# Designing a minibinder against 5-oxoprolinase subunit PxpB

The target is PxpB, a subunit of the bacterial enzyme that converts 5-oxoproline to glutamate.

Target sequence: MDSRSDEPELHFSAMGEAALLCQTATAGLDLSEQERFWALADDIEREPGVREVVPGMNNLLVMFDPLNADPRALAALLTDRWASGKARAVAGKIVEVPVSYGGVDGEDLNWIAERAGLSVEEFVSLHAAGDYTVYALGSQPGFAYLGGLDMRLATPRRETPRPRVEAGSVIIGGAQAGVLSRTTPSGWHIIGRTELEFFNPEEAEPTLLLPGDKLWFVVKEIKA

The starting binder has 64 residues in three helices: DIKEDLEEAAELYKEFKKKGKNTKFVRQMLANLLQEALEDYEEGKLSEEDYESLLDIARKNFGF

A model of the two together, with the target as the first chain:
């Protein structure tokens, strides 16, 4: 039981005259930090001079009116509020994602399972049992950064990306699980496919997943 | 490529604003793209000139 006396410090970068990017030095996904950024966003969004507060992946973009807010004072305030250690989960929806694992739909599944010392069935069971949370949306529309992959399944990305990985591919890259929202080059490993659509610009809500949502992979079939 | 992704985010932002649609997901894309650009600049993977160009694209299109 470790006391968290050494909290990650916030770093601030000016994004022109009217915005601050607030982040920690943490590399990769950290849900506890993400929940602290969500709480910080709630805490600061009503401060005088703040126009908009945008939580990204383990960061916060704060847009402000430079005539009514001093960026040094804002940074000091954010640091003070961060020090409280407040965190909040977002009450998101649960999205069930049916997956056809293996075969032509998951061309990497067999060798990744073997690399991990697992049968295909064991690998799929662990993958589907994960408690996945959407941390943030990524740079591709509808692509979510997911936390919750069992570390036994972690697999380093390919050195050379495939030139074309189909939308709906269920993928693993490093310690992250994901589902591609669009057909694109990718170095992540393909273990299955879903027919669900993750980005549709014609919908009123164009992304299926939002920060704070939970994702459950549901085994539709396993092809050897 | 950060520039291609930022330009796409800018186009989505313009299109969704014009149609009165929710732009929250695009602003989240922006936050992460700005972080990525800054990290590449600080690691020496992106020149100061290229970094400033990305910031100008973001500021012009998102209003900050």
């Amino acid at each position: 039981m470790d006391s968290r006396s050494d909290e990650p410090e916030l770093h601030f970068s000016a994004m022109g005259e009217a915005a601050l990017l607030c982040q920690t030095a943490t590399a990769g996904l950290d849900l506890s930090e993400q929940e602290r950024f969500w709480a910080l966003a709630d805490d600061i969004e009503r401060e005088p001079g703040v126009r908009e507060v945008v939580p990204g992946m383990n960061n916060l973009l704060v847009m402000f009116d430079p005539l009514n807010a001093d960026p040094r004072a804002l940074a000091a305030l954010l640091t003070d509020r961060w020090a409280s250690g407040k965190a909040r989960a977002v009450a998101g929806k649960i999205v069930e994602v049916p997956v056809s694992y293996g075969g032509v739909d998951g061309e990497d599944l067999n060798w990744i399972a073997e690399r991990a010392g697992l049968s295909v069935e064991e690998f799929v069971s662990l993958h589907a049992a994960g408690d996945y949370t959407v941390y943030a949306l990524g740079s591709q529309p509808g692509f979510a950064y997911l936390g919750g992959l069992d570390m036994r399944l972690a697999t380093p990305r390919r050195e050379t990306p495939r030139p074309r990985v189909e939308a709906g591919s269920v993928i693993i890259g490093g310690a992250q699980a994901g589902v591609l929202s669009r057909t694109t080059p990718s170095g992540w490993h393909i273990i299955g496919r879903t027919e669900l659509e993750f980005f549709n610009p014609e919908e009123a809500e164009p992304t299926l997943l939002l920060p704070g949502d939970k994702l459950w992979f549901v085994v539709k079939e396993i092809k050897a | 490529d950060i520039k291609e992704d930022l330009e796409e985010a800018a186009e989505l932002y313009k299109e969704f604003k014009k149609k009165g649609k929710n732009t929250k997901f695009v602003r989240q894309m922006l936050a992460n793209l700005l972080q990525e650009a800054l990290e590449d600049y600080e690691e020496g993977k992106l020149s100061e000139e290229d970094y400033e160009s990305l910031l100008d694209i973001a500021r012009k299109n998102f209003g900050f």

The site combines a hydrophobic patch (target Met15, Leu21, Val54, Leu61 and Met63) with loops around Asn59, Ser139 and Glu202. The binder meets it mainly through helix 2. All structures and effects on binding here are computed, not measured.

Each variant is built on, and compared with, the best design so far. Substitutions always refer to the binder.

## N32T and L34M

Predicted affinity falls with N32T and L34M. In helix 2, Asn32 hydrogen-bonds to target Asn59 and the backbone of Met57 and Leu137; threonine keeps only the Leu137 bond. Met34 still touches target Met15 but loses leucine's contact with Leu61. Either loss could be responsible.

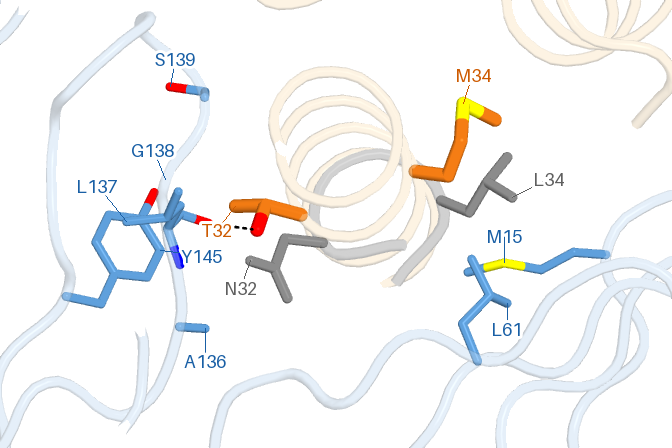
N32T and L34M near target Met15, Leu61 and Leu137, with old side chains gray, new ones orange and target residues blue, as in all close-ups. These views use one predicted model apiece and draw its polar contacts as dashes; the text follows the consensus of the predictions, so the two can differ.

## K21E and L30V

K21E with L30V is predicted to be strongly deleterious. In the loop before helix 2, Glu21 loses lysine's hydrogen bond to the backbone of target Pro201 and brings negative charge toward an acidic loop. The shorter Val30 no longer reaches target Leu61.

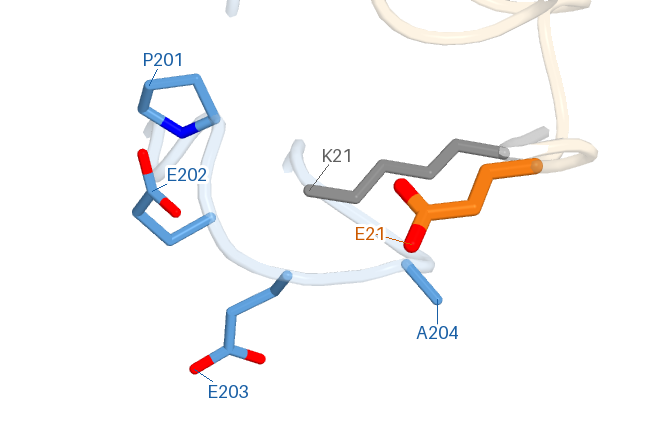
K21E beside target Pro201 through Ala204.

## N32Q and L33Y

The modelled interaction gets much weaker with N32Q and L33Y. Gln32 trades asparagine's hydrogen bonds for one to target Tyr145, suggesting that the longer amide fits the original spot poorly. Tyr33 adds a backbone bond to target Ser139, evidently too little to compensate.

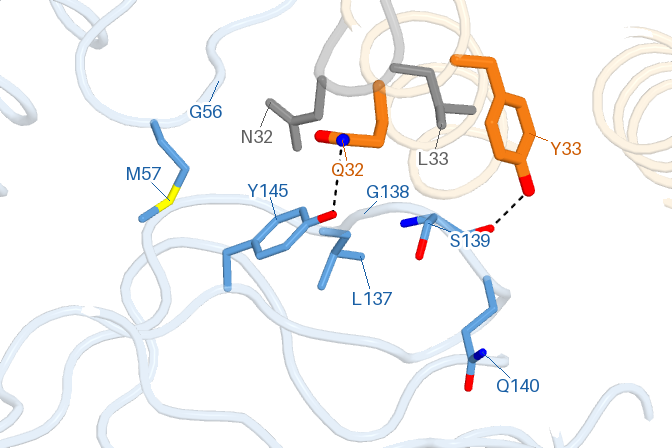
N32Q and L33Y near target Met57, Ser139 and Tyr145.

## L34K and Q35N

Predicted affinity falls sharply with L34K and Q35N. Lys34 loses target Leu61 and places a charge by the hydrophobic patch, which is probably costly. Its shortened neighbour, Asn35, only grazes target Asn59, to which glutamine hydrogen-bonds.

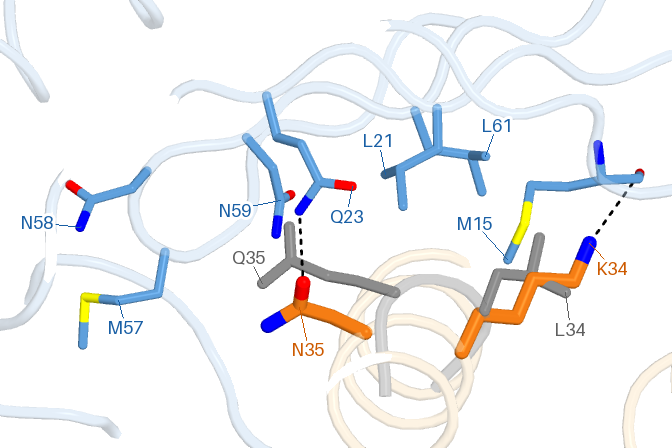
L34K and Q35N near target Met15, Asn59 and Leu61.

## K21R, M29A and Q35F

Together, K21R, M29A and Q35F are predicted to be deleterious. Arg21 adds a bond to the backbone of target Glu203, but Ala29 gives up methionine's packing on target Pro141. Phe35 rests on target Leu21 and cannot hydrogen-bond to Asn59.

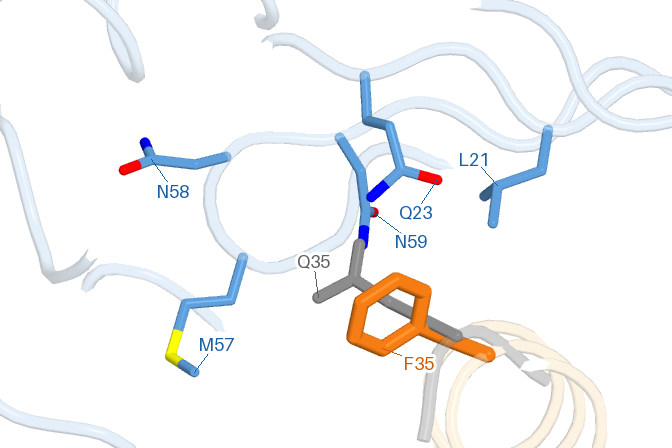
Q35F near target Leu21 and Asn59.

## L30E and E39S

With L30E and E39S, the modelled interaction gets much weaker. Glu30 loses target Leu61, and the binder's Leu34 comes away from it too. Since Glu39 only brushes target Gln23 here, replacing a hydrophobic side chain with a carboxylate at position 30 is the likelier cause.

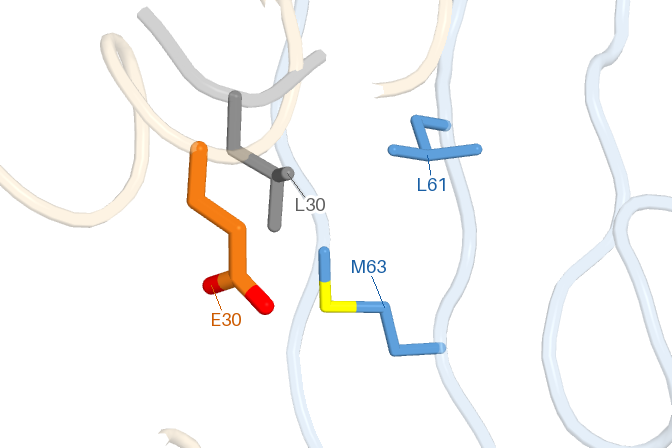
L30E beside target Leu61 and Met63.

## K21H and M29Q

Predicted affinity rises with K21H and M29Q. His21 keeps the bond to target Pro201, adds one to the Glu203 backbone and lies against Glu202 through Ala204. Arginine makes the same bonds, so the ring's packing may matter. Gln29 trades packing on target Pro141 for a bond to the Ser139 backbone, and the binder's Lys19 gains a salt bridge to target Glu202. Both substitutions are carried forward, their shares of the gain unresolved.

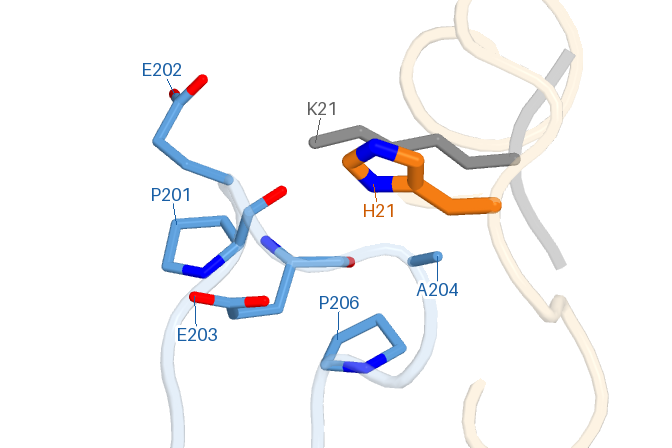
K21H beside target Pro201 through Ala204 and Pro206.

## L34A, Q35N and F64Y

The combination of L34A, Q35N and F64Y is predicted to be strongly deleterious. Ala34 falls short of target Leu61, and Asn35 bonds to target Gln23 instead of Asn59. At the binder's C-terminus, Tyr64 largely abandons phenylalanine's seat on target Met15, Ala19 and Met63, perhaps because its hydroxyl suits that nonpolar surface poorly.

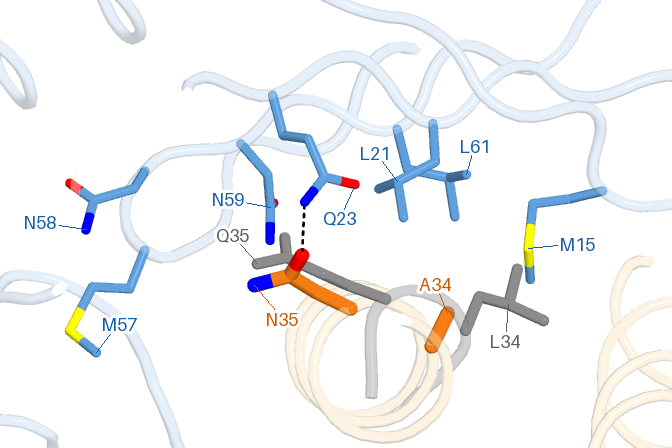
L34A and Q35N near target Met15, Gln23, Asn59 and Leu61.

## E8R, F16M and Q35N

E8R, F16M and Q35N together are predicted to be neutral. In helix 1, Arg8 loses the salt bridge to target Arg182, while Met16 keeps target Pro201 and Pro206 but loses Phe199. Asn35 again bonds to target Gln23. Its tolerance here suggests that the earlier Q35N variants suffer mainly from their other substitutions.

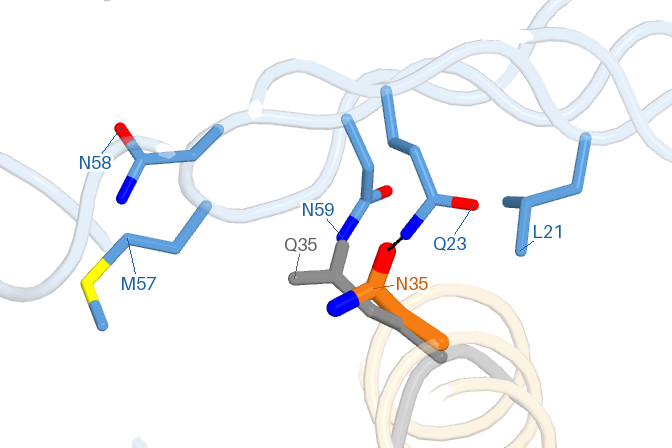
Q35N near target Leu21, Gln23 and Asn59.

## K24R, F25Y and L38V

The modelled interaction gets stronger with K24R, F25Y and L38V, all in helix 2. Arg24 reaches target Leu210, where lysine has no lasting contact. Tyr25 keeps phenylalanine's packing on target Leu137, Pro141 and Thr207 and adds a bond to the Ser139 backbone, which the binder's Gln29 gives up. Val38 settles on target Ser13, which leucine only skims, and the binder's Glu39 gains a bond to target Gln23. All three substitutions are carried forward.

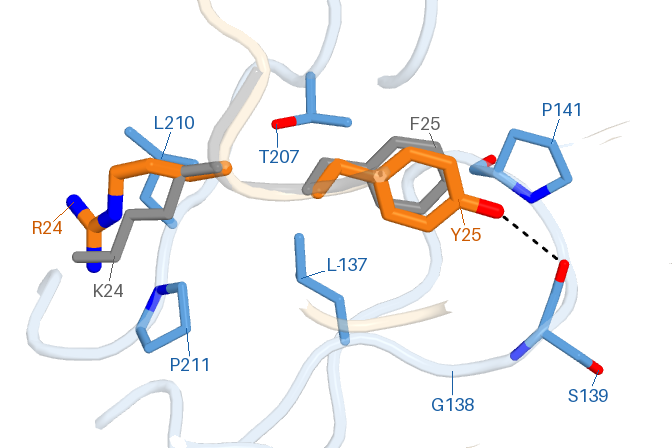
K24R and F25Y near target Leu137, Ser139, Pro141 and Leu210.

## N22S and S53A

Predicted affinity holds steady with N22S and S53A. Like asparagine, Ser22 hydrogen-bonds to target Glu205 and keeps a backbone-to-backbone bond with Ala204, which needs no particular side chain. Position 53, in helix 3, makes no lasting target contact.

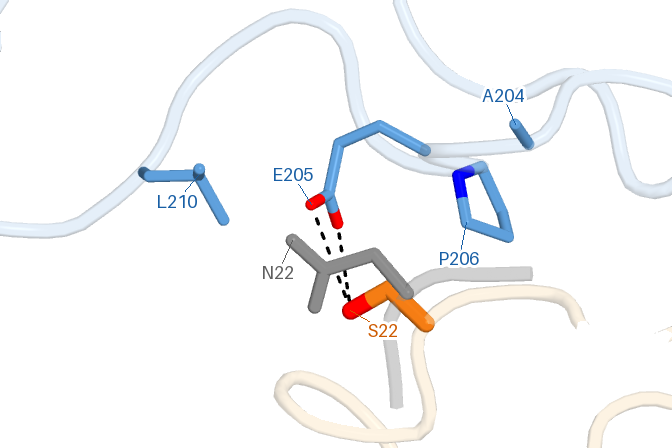
N22S beside target Ala204 and Glu205.

## N22S and Q28M

Pairing N22S with Q28M is predicted to be neutral. Ser22 again preserves the loop contacts. Met28 loses glutamine's bond to the backbone of target Leu137 but packs on Pro211, plausibly an even exchange.

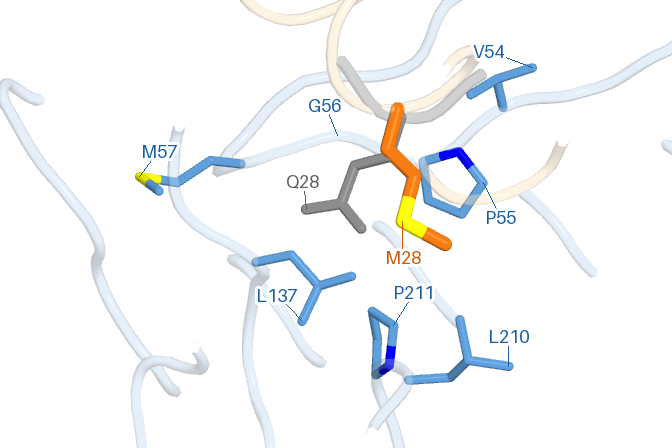
Q28M near target Gly56, Leu137 and Pro211.

## I2V and E52Q

I2V and E52Q leave the modelled interaction about the same. These binder positions, in helices 1 and 3, have no persistent target contact before or after, which probably explains the result.

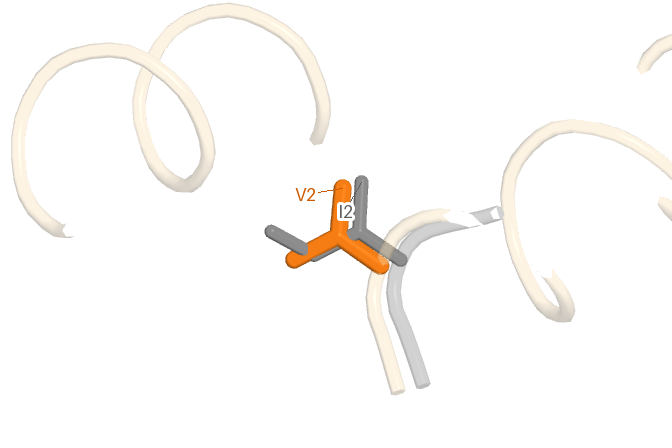
I2V, with no target residue close enough to be drawn.

## Q28M and L54I

Predicted affinity is essentially unchanged by Q28M and L54I. Met28 packs on target Leu137 and Pro211, again suggesting that glutamine's hydrogen bond is replaceable. The binder's position 54, in helix 3, stays out of the interface.

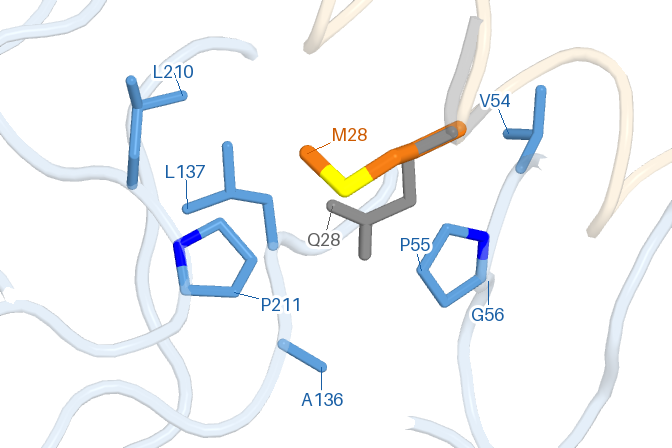
Q28M near target Leu137, Leu210 and Pro211.

## F16E, L34V and E39K

The modelled interaction gets weaker with F16E, L34V and E39K. Glu16 gives up nearly all of phenylalanine's packing on target Phe199, Pro201 and Pro206, and Lys39 loses the bond to target Gln23. Val34 keeps target Met15 and Leu61 and adds Leu21, so the charged substitutions are the likelier causes.

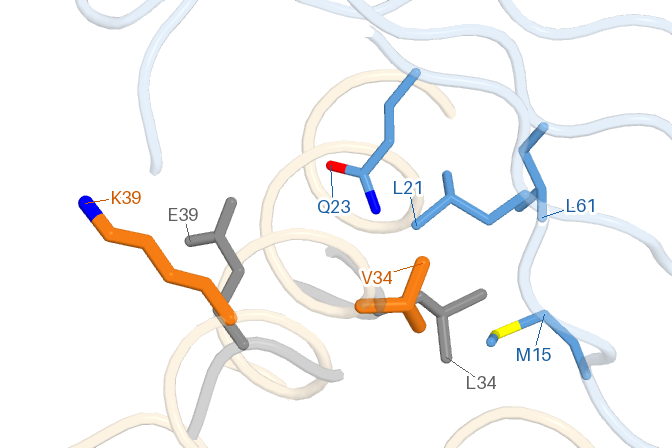
L34V and E39K near target Met15, Leu21, Gln23 and Leu61.

## F16L, A31L and L34Y

Predicted affinity falls steeply with F16L, A31L and L34Y. Leu16 loses target Phe199, Leu31 adds target Val54 to alanine's Leu61 contact, and Tyr34 loses Leu61. The binder shifts, and its Tyr25 no longer bonds to target Ser139. The extra bulk at positions 31 and 34 may keep helix 2 from seating as before.

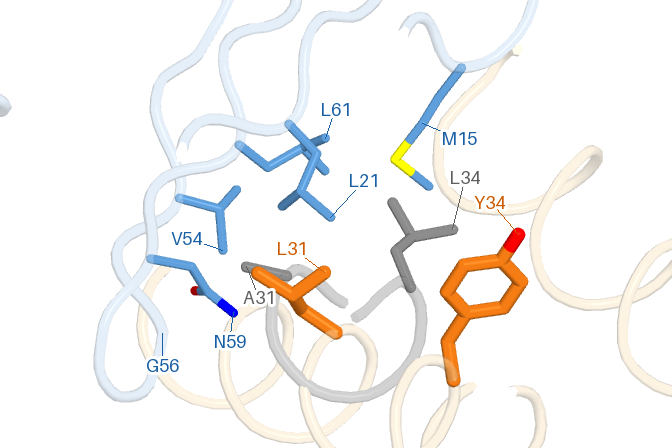
A31L and L34Y near target Met15, Val54 and Leu61.

## H21K, Y25F and V38L

H21K, Y25F and V38L, which restore starting residues, are predicted to be strongly deleterious. Lys21 keeps its packing but loses the backbone bond to target Glu203, and Phe25 cannot bond to target Ser139. Leu38 adds contact with target Met15, while the binder's Lys19 salt bridge and Glu39 hydrogen bond disappear. These three positions appear to matter as a group, though none is isolated.

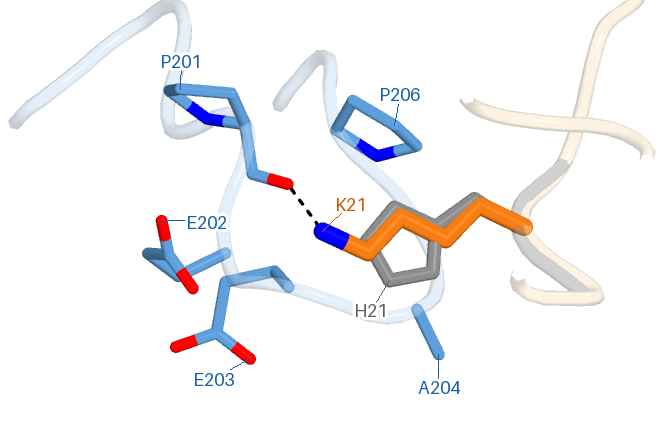
H21K beside target Pro201 through Ala204 and Pro206.

## The final design

The best design overall carries K21H, K24R, F25Y, M29Q and L38V. Its interface is modelled with confidence, and its predicted affinity is far above that of the start.

Final sequence: DIKEDLEEAAELYKEFKKKGHNTRYVRQQLANLLQEAVEDYEEGKLSEEDYESLLDIARKNFGF

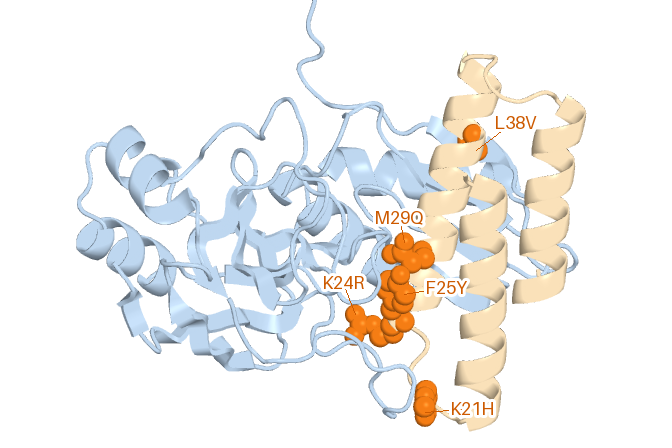
The final complex, with the target pale blue, the binder pale orange and side chains that differ from the start as orange spheres.

## What PxpB wants from a binder

On the hydrophobic patch, the predictions favor binder Leu30, a small Ala31 and Leu34 against target Leu61, with Phe64 on target Met15, Ala19 and Met63. Every variant that breaks the contact between position 34 and Leu61 fares worse.

Along the target's loops, they favor side chains that hydrogen-bond to backbone: His21 to Pro201 and Glu203, Tyr25 to Ser139, and Asn32 to Met57. Binder Gln29, Arg24 and Val38 accompany the gains, and position 16 seems to need a large nonpolar residue. Binder positions 22 and 28 tolerate serine and methionine respectively, and 35 can accept asparagine.

The predictions argue against acidic residues at binder positions 16, 21 and 30, lysine at 34, added bulk at 31 and 34, and threonine or glutamine at 32. Because every variant combines substitutions, these preferences remain inferences.